# A helical minibinder against a Pseudomonas response regulator receiver domain

The starting design is a 67-residue minibinder that rests its second and third helices against a response regulator receiver domain-containing protein from Pseudomonas.

Target sequence: MNVLLVDDTEFNRTLPRVLLERYGCRVSECSNGADALRMASEDDFDCVLLDIMMPGMSGIEVCQQLRRNPTLAQLRIIAYTAHALPAETCEIMAAGFDDILIKPIDIHNLLAMVGITAK

Starting binder sequence: MSELEREIASFLELVAEIAKRGGEEERDQVMQYLYVMRVLRRDGDLDLEIMREFKKAIRKMLEAARQ

Computed backbone of the complex, before any changes:
Amino acid sequence: MNVLLVDDTEFNRTLPRVLLERYGCRVSECSNGADALRMASEDDFDCVLLDIMMPGMSGIEVCQQLRRNPTLAQLRIIAYTAHALPAETCEIMAAGFDDILIKPIDIHNLLAMVGITAK
Amino acid sequence: MSELEREIASFLELVAEIAKRGGEEERDQVMQYLYVMRVLRRDGDLDLEIMREFKKAIRKMLEAARQ
Repeated sequence: MNVLLVDDTEFNRTLPRVLLERYGCRVSECSNGADALRMASEDDFDCVLLDIMMPGMSGIEVCQQLRRNPTLAQLRIIAYTAHALPAETCEIMAAGFDDILIKPIDIHNLLAMVGITAK
Repeated sequence: MSELEREIASFLELVAEIAKRGGEEERDQVMQYLYVMRVLRRDGDLDLEIMREFKKAIRKMLEAARQ
């Protein structure tokens, strides 16, 4: 299982990275939307865990651009956010995200959303 | 005291330092680590490697906050 973590802050990436690696994922990281788009087109990922609130290109815009690429139709895109009001949830799902992971991270939800069988 | 318990204790000392010296954002971030640590411990999934990674991340946060 290959996962791309996209978040502008290293501290926000450490927690999901440690958990995903613990359960056997190969994890790649980047800190901005442009790199996320480039990496997703250059490498094969099963899942992207994507922060919504990034400076410059937002996670919404990244998701929309990923969805325009038909070769990435199988890619799972999970929004990773501190909170989602109902209107924000609608906007996130409308952009093409497959699911929303709310901080603080729940290990079982994380594993289920990326498609890892929990022991 | 086991080695895991010693690592948890030293992790909690770092959490306390962030609570004392950090801003609201740093406090929110470290509370996420604390929450996850407690869930892992309750479920029997916490180990030394995880605790060392968590401590490493919080030490970097403290260093950044002091700049």

The centre of the interface is largely nonpolar. On binder helix 2, Tyr33, Val36 and Leu40 together cover target Thr14, Leu15, Leu19 and Ile107. Tyr33 also hydrogen bonds to the backbone of target Phe11, and binder Gln32 lies against target Pro104. On helix 3, Ile50, Phe54, Ala57 and Met61 follow a target helix from Arg22 back to Phe11. At the margin, binder Asp47, Glu53 and Lys60 form salt bridges with target Arg22, Arg17 and Glu10, respectively.

All structures and outcomes are computed rather than measured, with each mutation's effect inferred from how a predicted complex is rated. Each mutant of the binder is made from, and compared with, the best design so far, called the working design.

## The charged margin

Lys60Met leaves predicted affinity about the same. The salt bridge with target Glu10 gives way to simple packing against that residue, suggesting that the charge pair adds little or that packing compensates for its loss. Lys60 is retained.

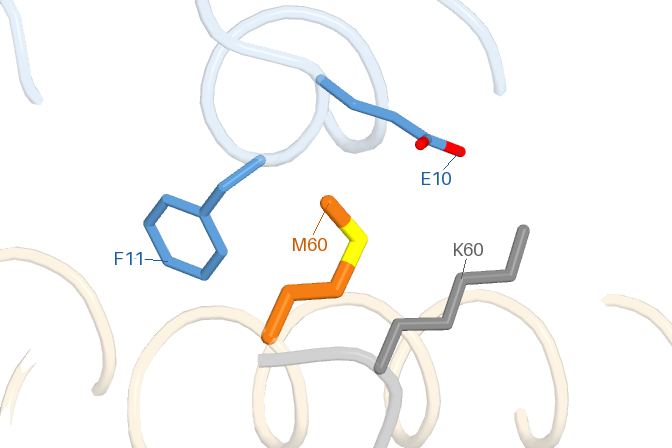
Lys60Met beside target Glu10 and Phe11, with the old side chain in gray, the new one in orange and target residues in blue. Dashes in these pictures mark polar contacts in a single prediction; some don't hold up in repeat predictions, and the text doesn't count them.

Asp45Glu ranks level with the starting design and is not adopted. This loop residue only grazes target Arg22 and Tyr23, and lengthening the acid by a methylene group does not change that.

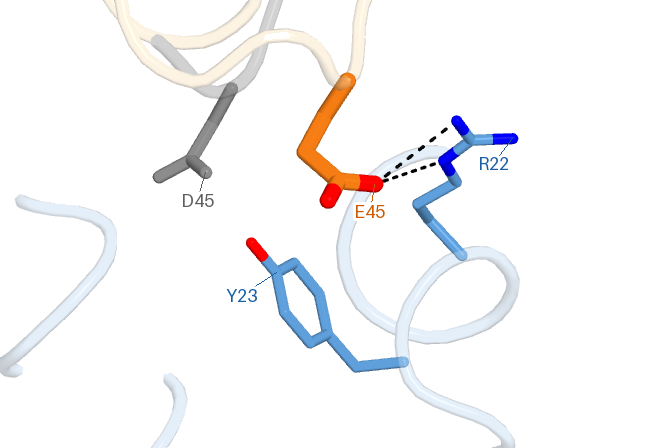
Asp45Glu with target Arg22 and Tyr23.

## The contact faces of helices 2 and 3

With Gln29Met/Leu40Asn, predicted affinity falls sharply. In the working design, Gln29 lightly touches target Phe11 and Asn12, while Leu40 sits against target Leu19 and Ile107. The mutant cannot be placed reliably on the target. A polar amide in that hydrophobic patch is a plausible cause, although the two helix 2 mutations are not tested separately.

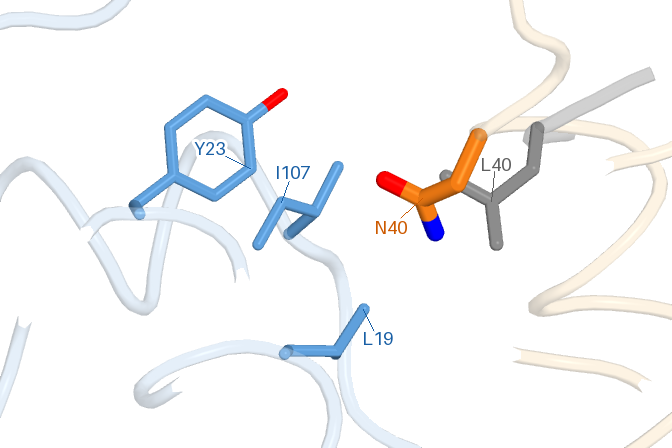
Leu40Asn with target Leu19, Tyr23 and Ile107.

Gln32Asn/Met61Phe ranks better and becomes the working design. Asn32 keeps the contact with target Pro104, adds packing against Leu15 and Ile105, and hydrogen bonds to the Ile105 backbone. The shorter amide seems well spaced for this target loop. Phe61 meets target Phe11 as methionine does, but offers an aromatic surface, and binder Lys60 gains packing against target Glu10. Either mutation, or both, could account for the gain.

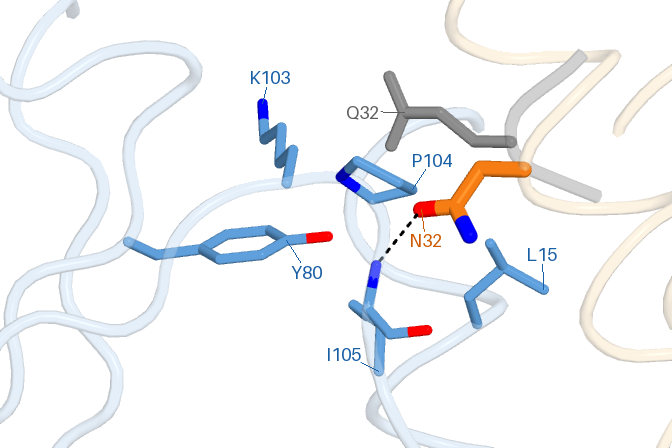
Gln32Asn among target Leu15, Tyr80, Lys103, Pro104 and Ile105.

Asp45Glu/Ile50Arg lowers predicted affinity and is set aside. On helix 3, Arg50 still touches target Val18, but gives up isoleucine's packing against target Arg22 and brings a positive charge near target Arg17. Binder Glu45 and Asp43 form salt bridges with target Arg22. Packing along helix 2 is redistributed, with some contacts gained but those of Asn32 with target Leu15 and Leu40 with target Leu19 among the losses. Repulsion and disturbed packing probably outweigh the new charge pairs.

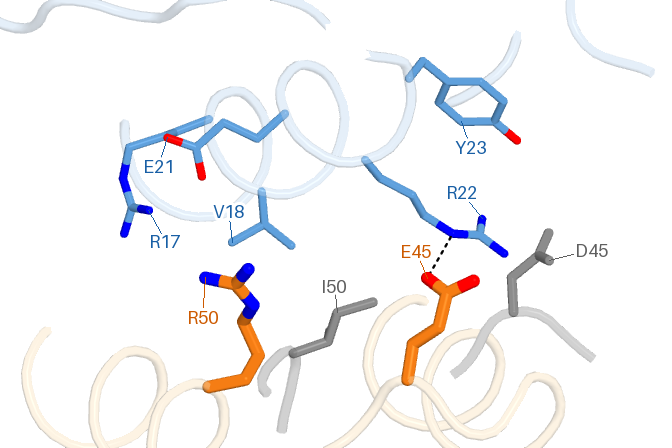
Asp45Glu/Ile50Arg with target Arg17, Val18, Glu21, Arg22 and Tyr23.

The Ala57Leu mutant ranks far worse. Ala57 on helix 3 rests its methyl group on target Thr14, and with leucine no dependable binding arrangement emerges. The helices probably approach too closely here to admit a bulky side chain.

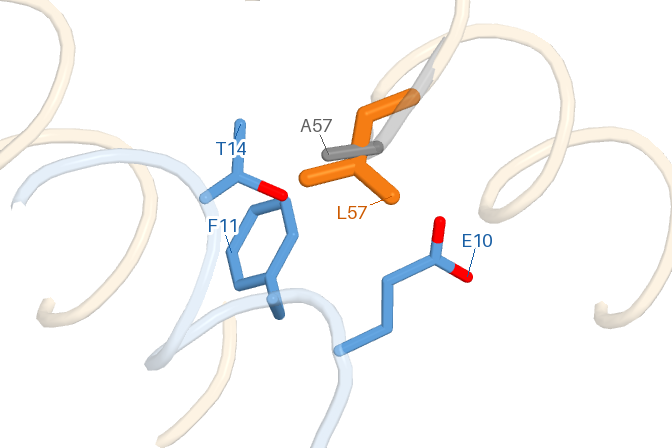
Ala57Leu with target Glu10, Phe11 and Thr14.

Phe54Gln brings a large fall in predicted affinity. The phenylalanine ring, a turn away from Ala57, spans target Thr14, Leu15 and Val18, whereas the mutant's position on the target is uncertain. A flexible, polar glutamine is presumably poor cover for this mostly nonpolar surface. Both Phe54 and Ala57 stay.

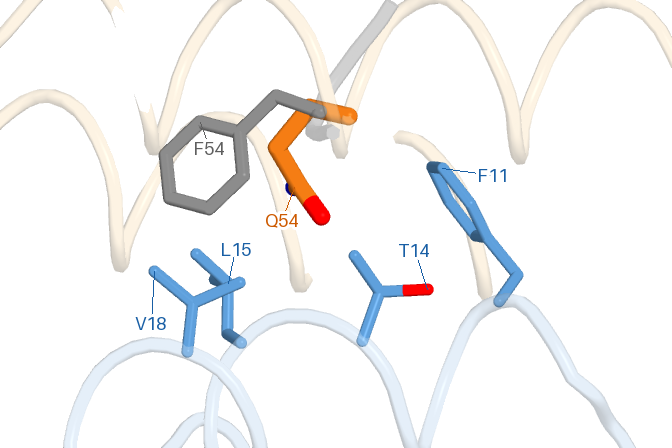
Phe54Gln with target Phe11, Thr14, Leu15 and Val18.

## The start of helix 2 and the loop after it

Glu26Asp makes no appreciable difference to the ranking, and Glu26 is kept. Either acid, near the start of helix 2, merely brushes target Phe11, so shortening the side chain has little to disturb.

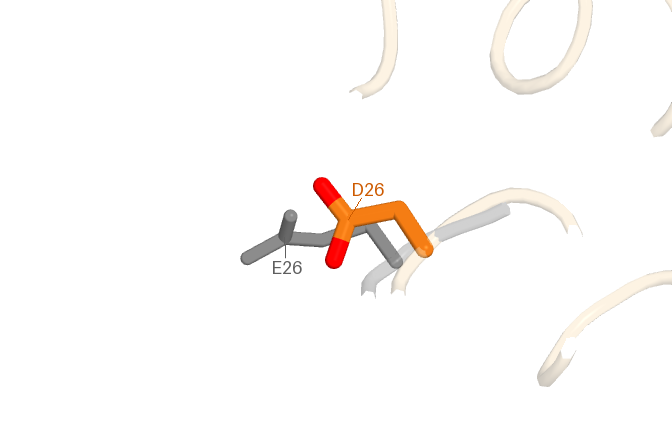
Glu26Asp, with no target residue near enough to be drawn.

Asp45Glu, now tried alongside Asn32 and Phe61, again leaves predicted affinity essentially unchanged and is not kept. Aspartate skims target Arg22 and Tyr23, while glutamate makes no persistent contact. This result points to Ile50Arg as the damaging part of the earlier pair.

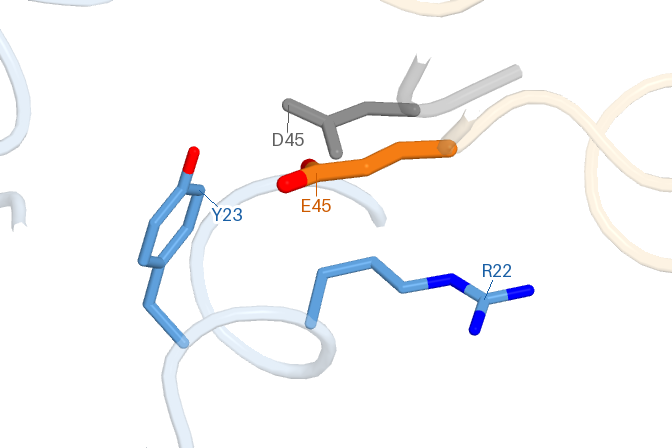
Asp45Glu near target Arg22 and Tyr23.

Asp45Ile ranks worse, so aspartate remains. Isoleucine has the same glancing contact with target Arg22 and Tyr23, and the contacts do not explain the decline. Since either acid is tolerated, the loop may prefer a negative charge or accommodate a β-branched hydrophobic residue poorly.

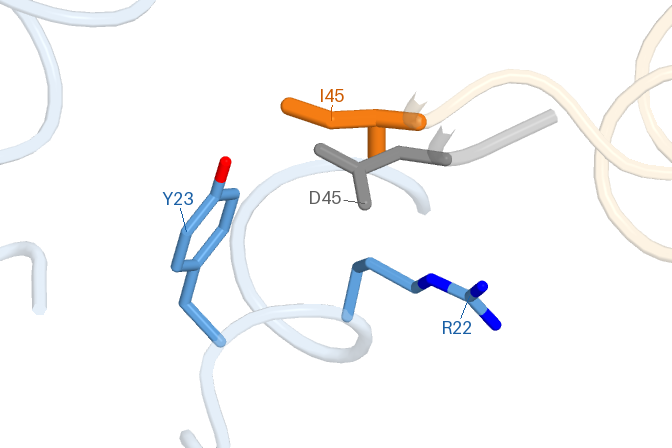
Asp45Ile near target Arg22 and Tyr23.

## Around target Phe11 and the Lys103 loop

With Ile58Ala, predicted affinity rises markedly, and the mutant becomes the working design. Ile58 on helix 3 hardly reaches target Phe11, yet the smaller alanine packs against it. Binder Val15 also gains contact with target Phe11, Asp28 with target Ala82, and Gln29 with target Asn12. Meanwhile, Tyr33 loses its packing against target Thr14, and Val39 against target Ile107. Removing bulk may let the target's aromatic ring settle further between the binder helices, drawing the neighbouring surfaces together.

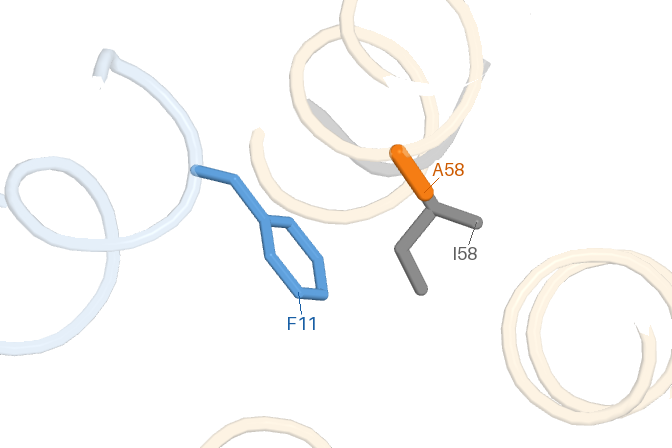
Ile58Ala beside target Phe11.

Glu24Arg/Ala57Ile ranks far worse and is discarded. Position 24 on helix 2 has no lasting contact with the target in either form. Ile57 keeps alanine's contacts with target Phe11 and Thr14 and adds Glu10, but Val15 parts from target Phe11, Asp28 parts from target Ala82, and Gln29 loses a hydrogen bond to target Lys103. Together with Ala57Leu, this suggests that bulk at position 57 props the interface open, although an effect of the charge reversal cannot be excluded.

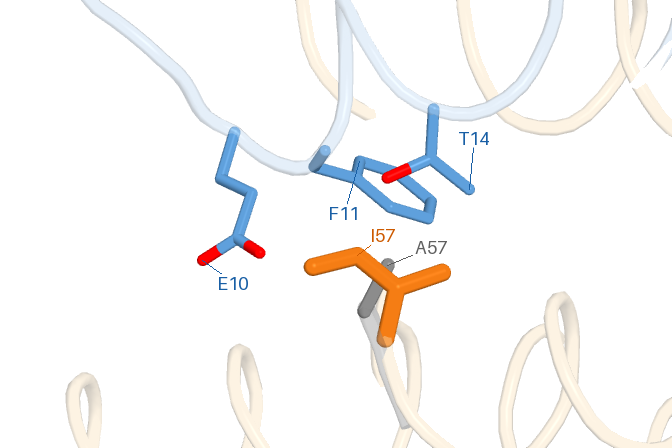
Ala57Ile with target Glu10, Phe11 and Thr14.

For Met31Trp, predicted affinity holds roughly steady. Methionine on helix 2 only just touches target Pro104, whereas tryptophan lies against it. Aromatic rings often pair well with proline, but this added contact brings no evident benefit, and Met31 is retained.

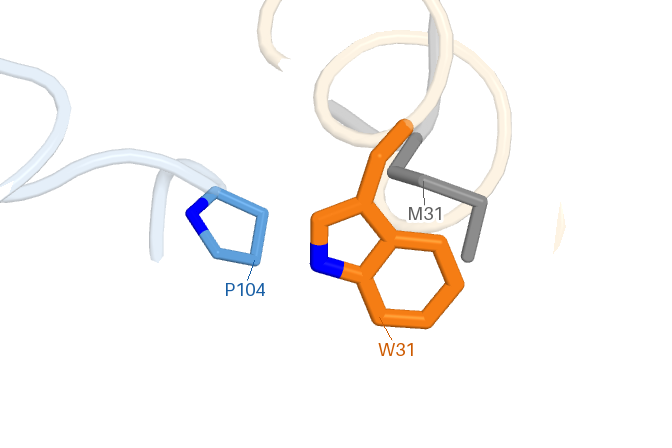
Met31Trp beside target Pro104.

Gln29Glu raises predicted affinity and is carried forward. Glutamine at this helix 2 position hydrogen bonds to target Lys103 and to the backbone of target Phe11. Glutamate gives up the backbone bond, keeps the packing against target Phe11 and Asn12, and forms a salt bridge with Lys103. Adding a complementary charge with little change of shape is the likely advantage. Elsewhere, binder Phe61 gains contact with target Thr9, while Val15 and Val30 no longer pack against target Phe11.

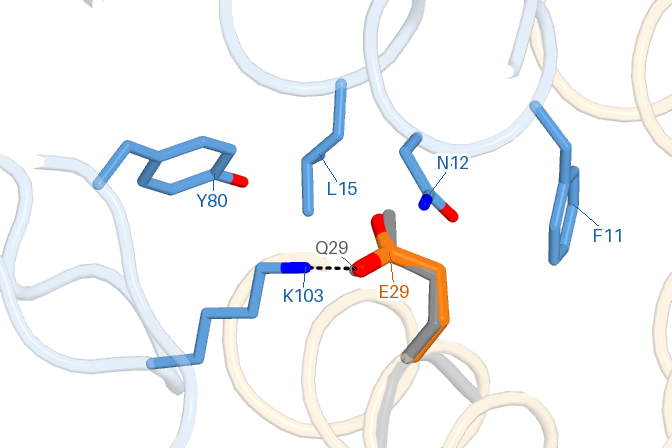
Gln29Glu among target Phe11, Asn12, Leu15, Tyr80 and Lys103.

Glu29Ala/Leu40Pro ranks far worse than the new working design. Ala29 still meets target Phe11 but loses target Asn12 and the Lys103 salt bridge, and Pro40 loses leucine's hold on target Leu19 and Ile107. The binder shifts, bringing its Glu25 near the like-charged target Asp8 and breaking a hydrogen bond between Asn32 and target Tyr80. Proline lacks a backbone amide hydrogen and may also distort helix 2. Both mutations remove contacts, so the decline cannot be assigned to either alone.

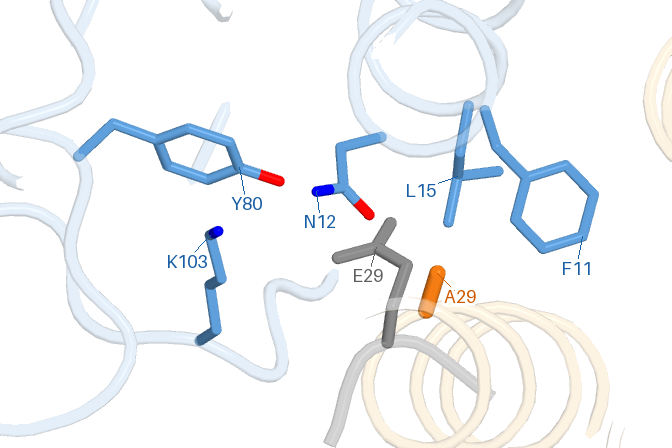
Glu29Ala among target Phe11, Asn12, Leu15, Tyr80 and Lys103.

With Val15Ala/Ala58Gln, predicted affinity falls steeply, and the working design stands. In that design, Val15 on helix 1 and Ala58 on helix 3 are only in light contact with target Phe11. The mutant yields no trustworthy complex for comparison. Glutamine may crowd the space opened by Ile58Ala, and trimming Val15 may loosen the binder's own core, but these possibilities are not distinguished.

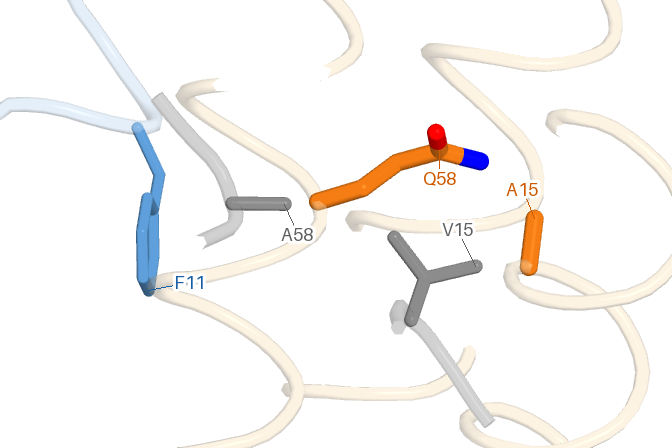
Val15Ala/Ala58Gln with target Phe11.

## The interface as a whole

The best design overall is Gln29Glu/Gln32Asn/Ile58Ala/Met61Phe. It ranks far better than the starting design, and its interface is predicted with confidence.

Final binder sequence: MSELEREIASFLELVAEIAKRGGEEERDEVMNYLYVMRVLRRDGDLDLEIMREFKKAARKFLEAARQ

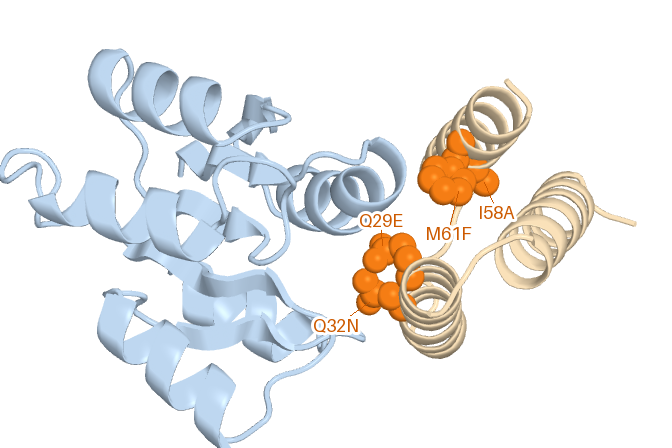
The final complex, with the target in pale blue, the binder in pale orange and side chains that differ from the start as orange spheres.

The predictions favor a hydrophobic centre, with binder Tyr33, Val36, Leu40, Ile50 and Phe54 covering target Leu15, Val18, Leu19 and Ile107. Around target Phe11 and Thr14, they favor small side chains, namely alanine at binder positions 57 and 58, while the larger Ile18, Tyr33 and Phe61 flank the Phe11 ring.

Among polar contacts, they favor glutamate at binder position 29, opposite target Lys103. Binder Asn32 hydrogen bonds to target Tyr80 and the Ile105 backbone, although its benefit is seen only together with Phe61. At the margin, binder Asp28 hydrogen bonds to target His83, and Asp47, Glu53 and Lys60 keep their salt bridges, the last apparently replaceable.

The changes most clearly disfavored are added bulk at binder position 57, a polar replacement for Phe54, and isoleucine at 58 or in place of the acid at 45. Paired mutations also argue against a positive charge at 50, near target Arg17, and less directly against asparagine or proline at 40. Extra contact alone does not ensure higher predicted affinity: the preferred binder covers the nonpolar surface, complements target Lys103 and appears to leave room for target Phe11.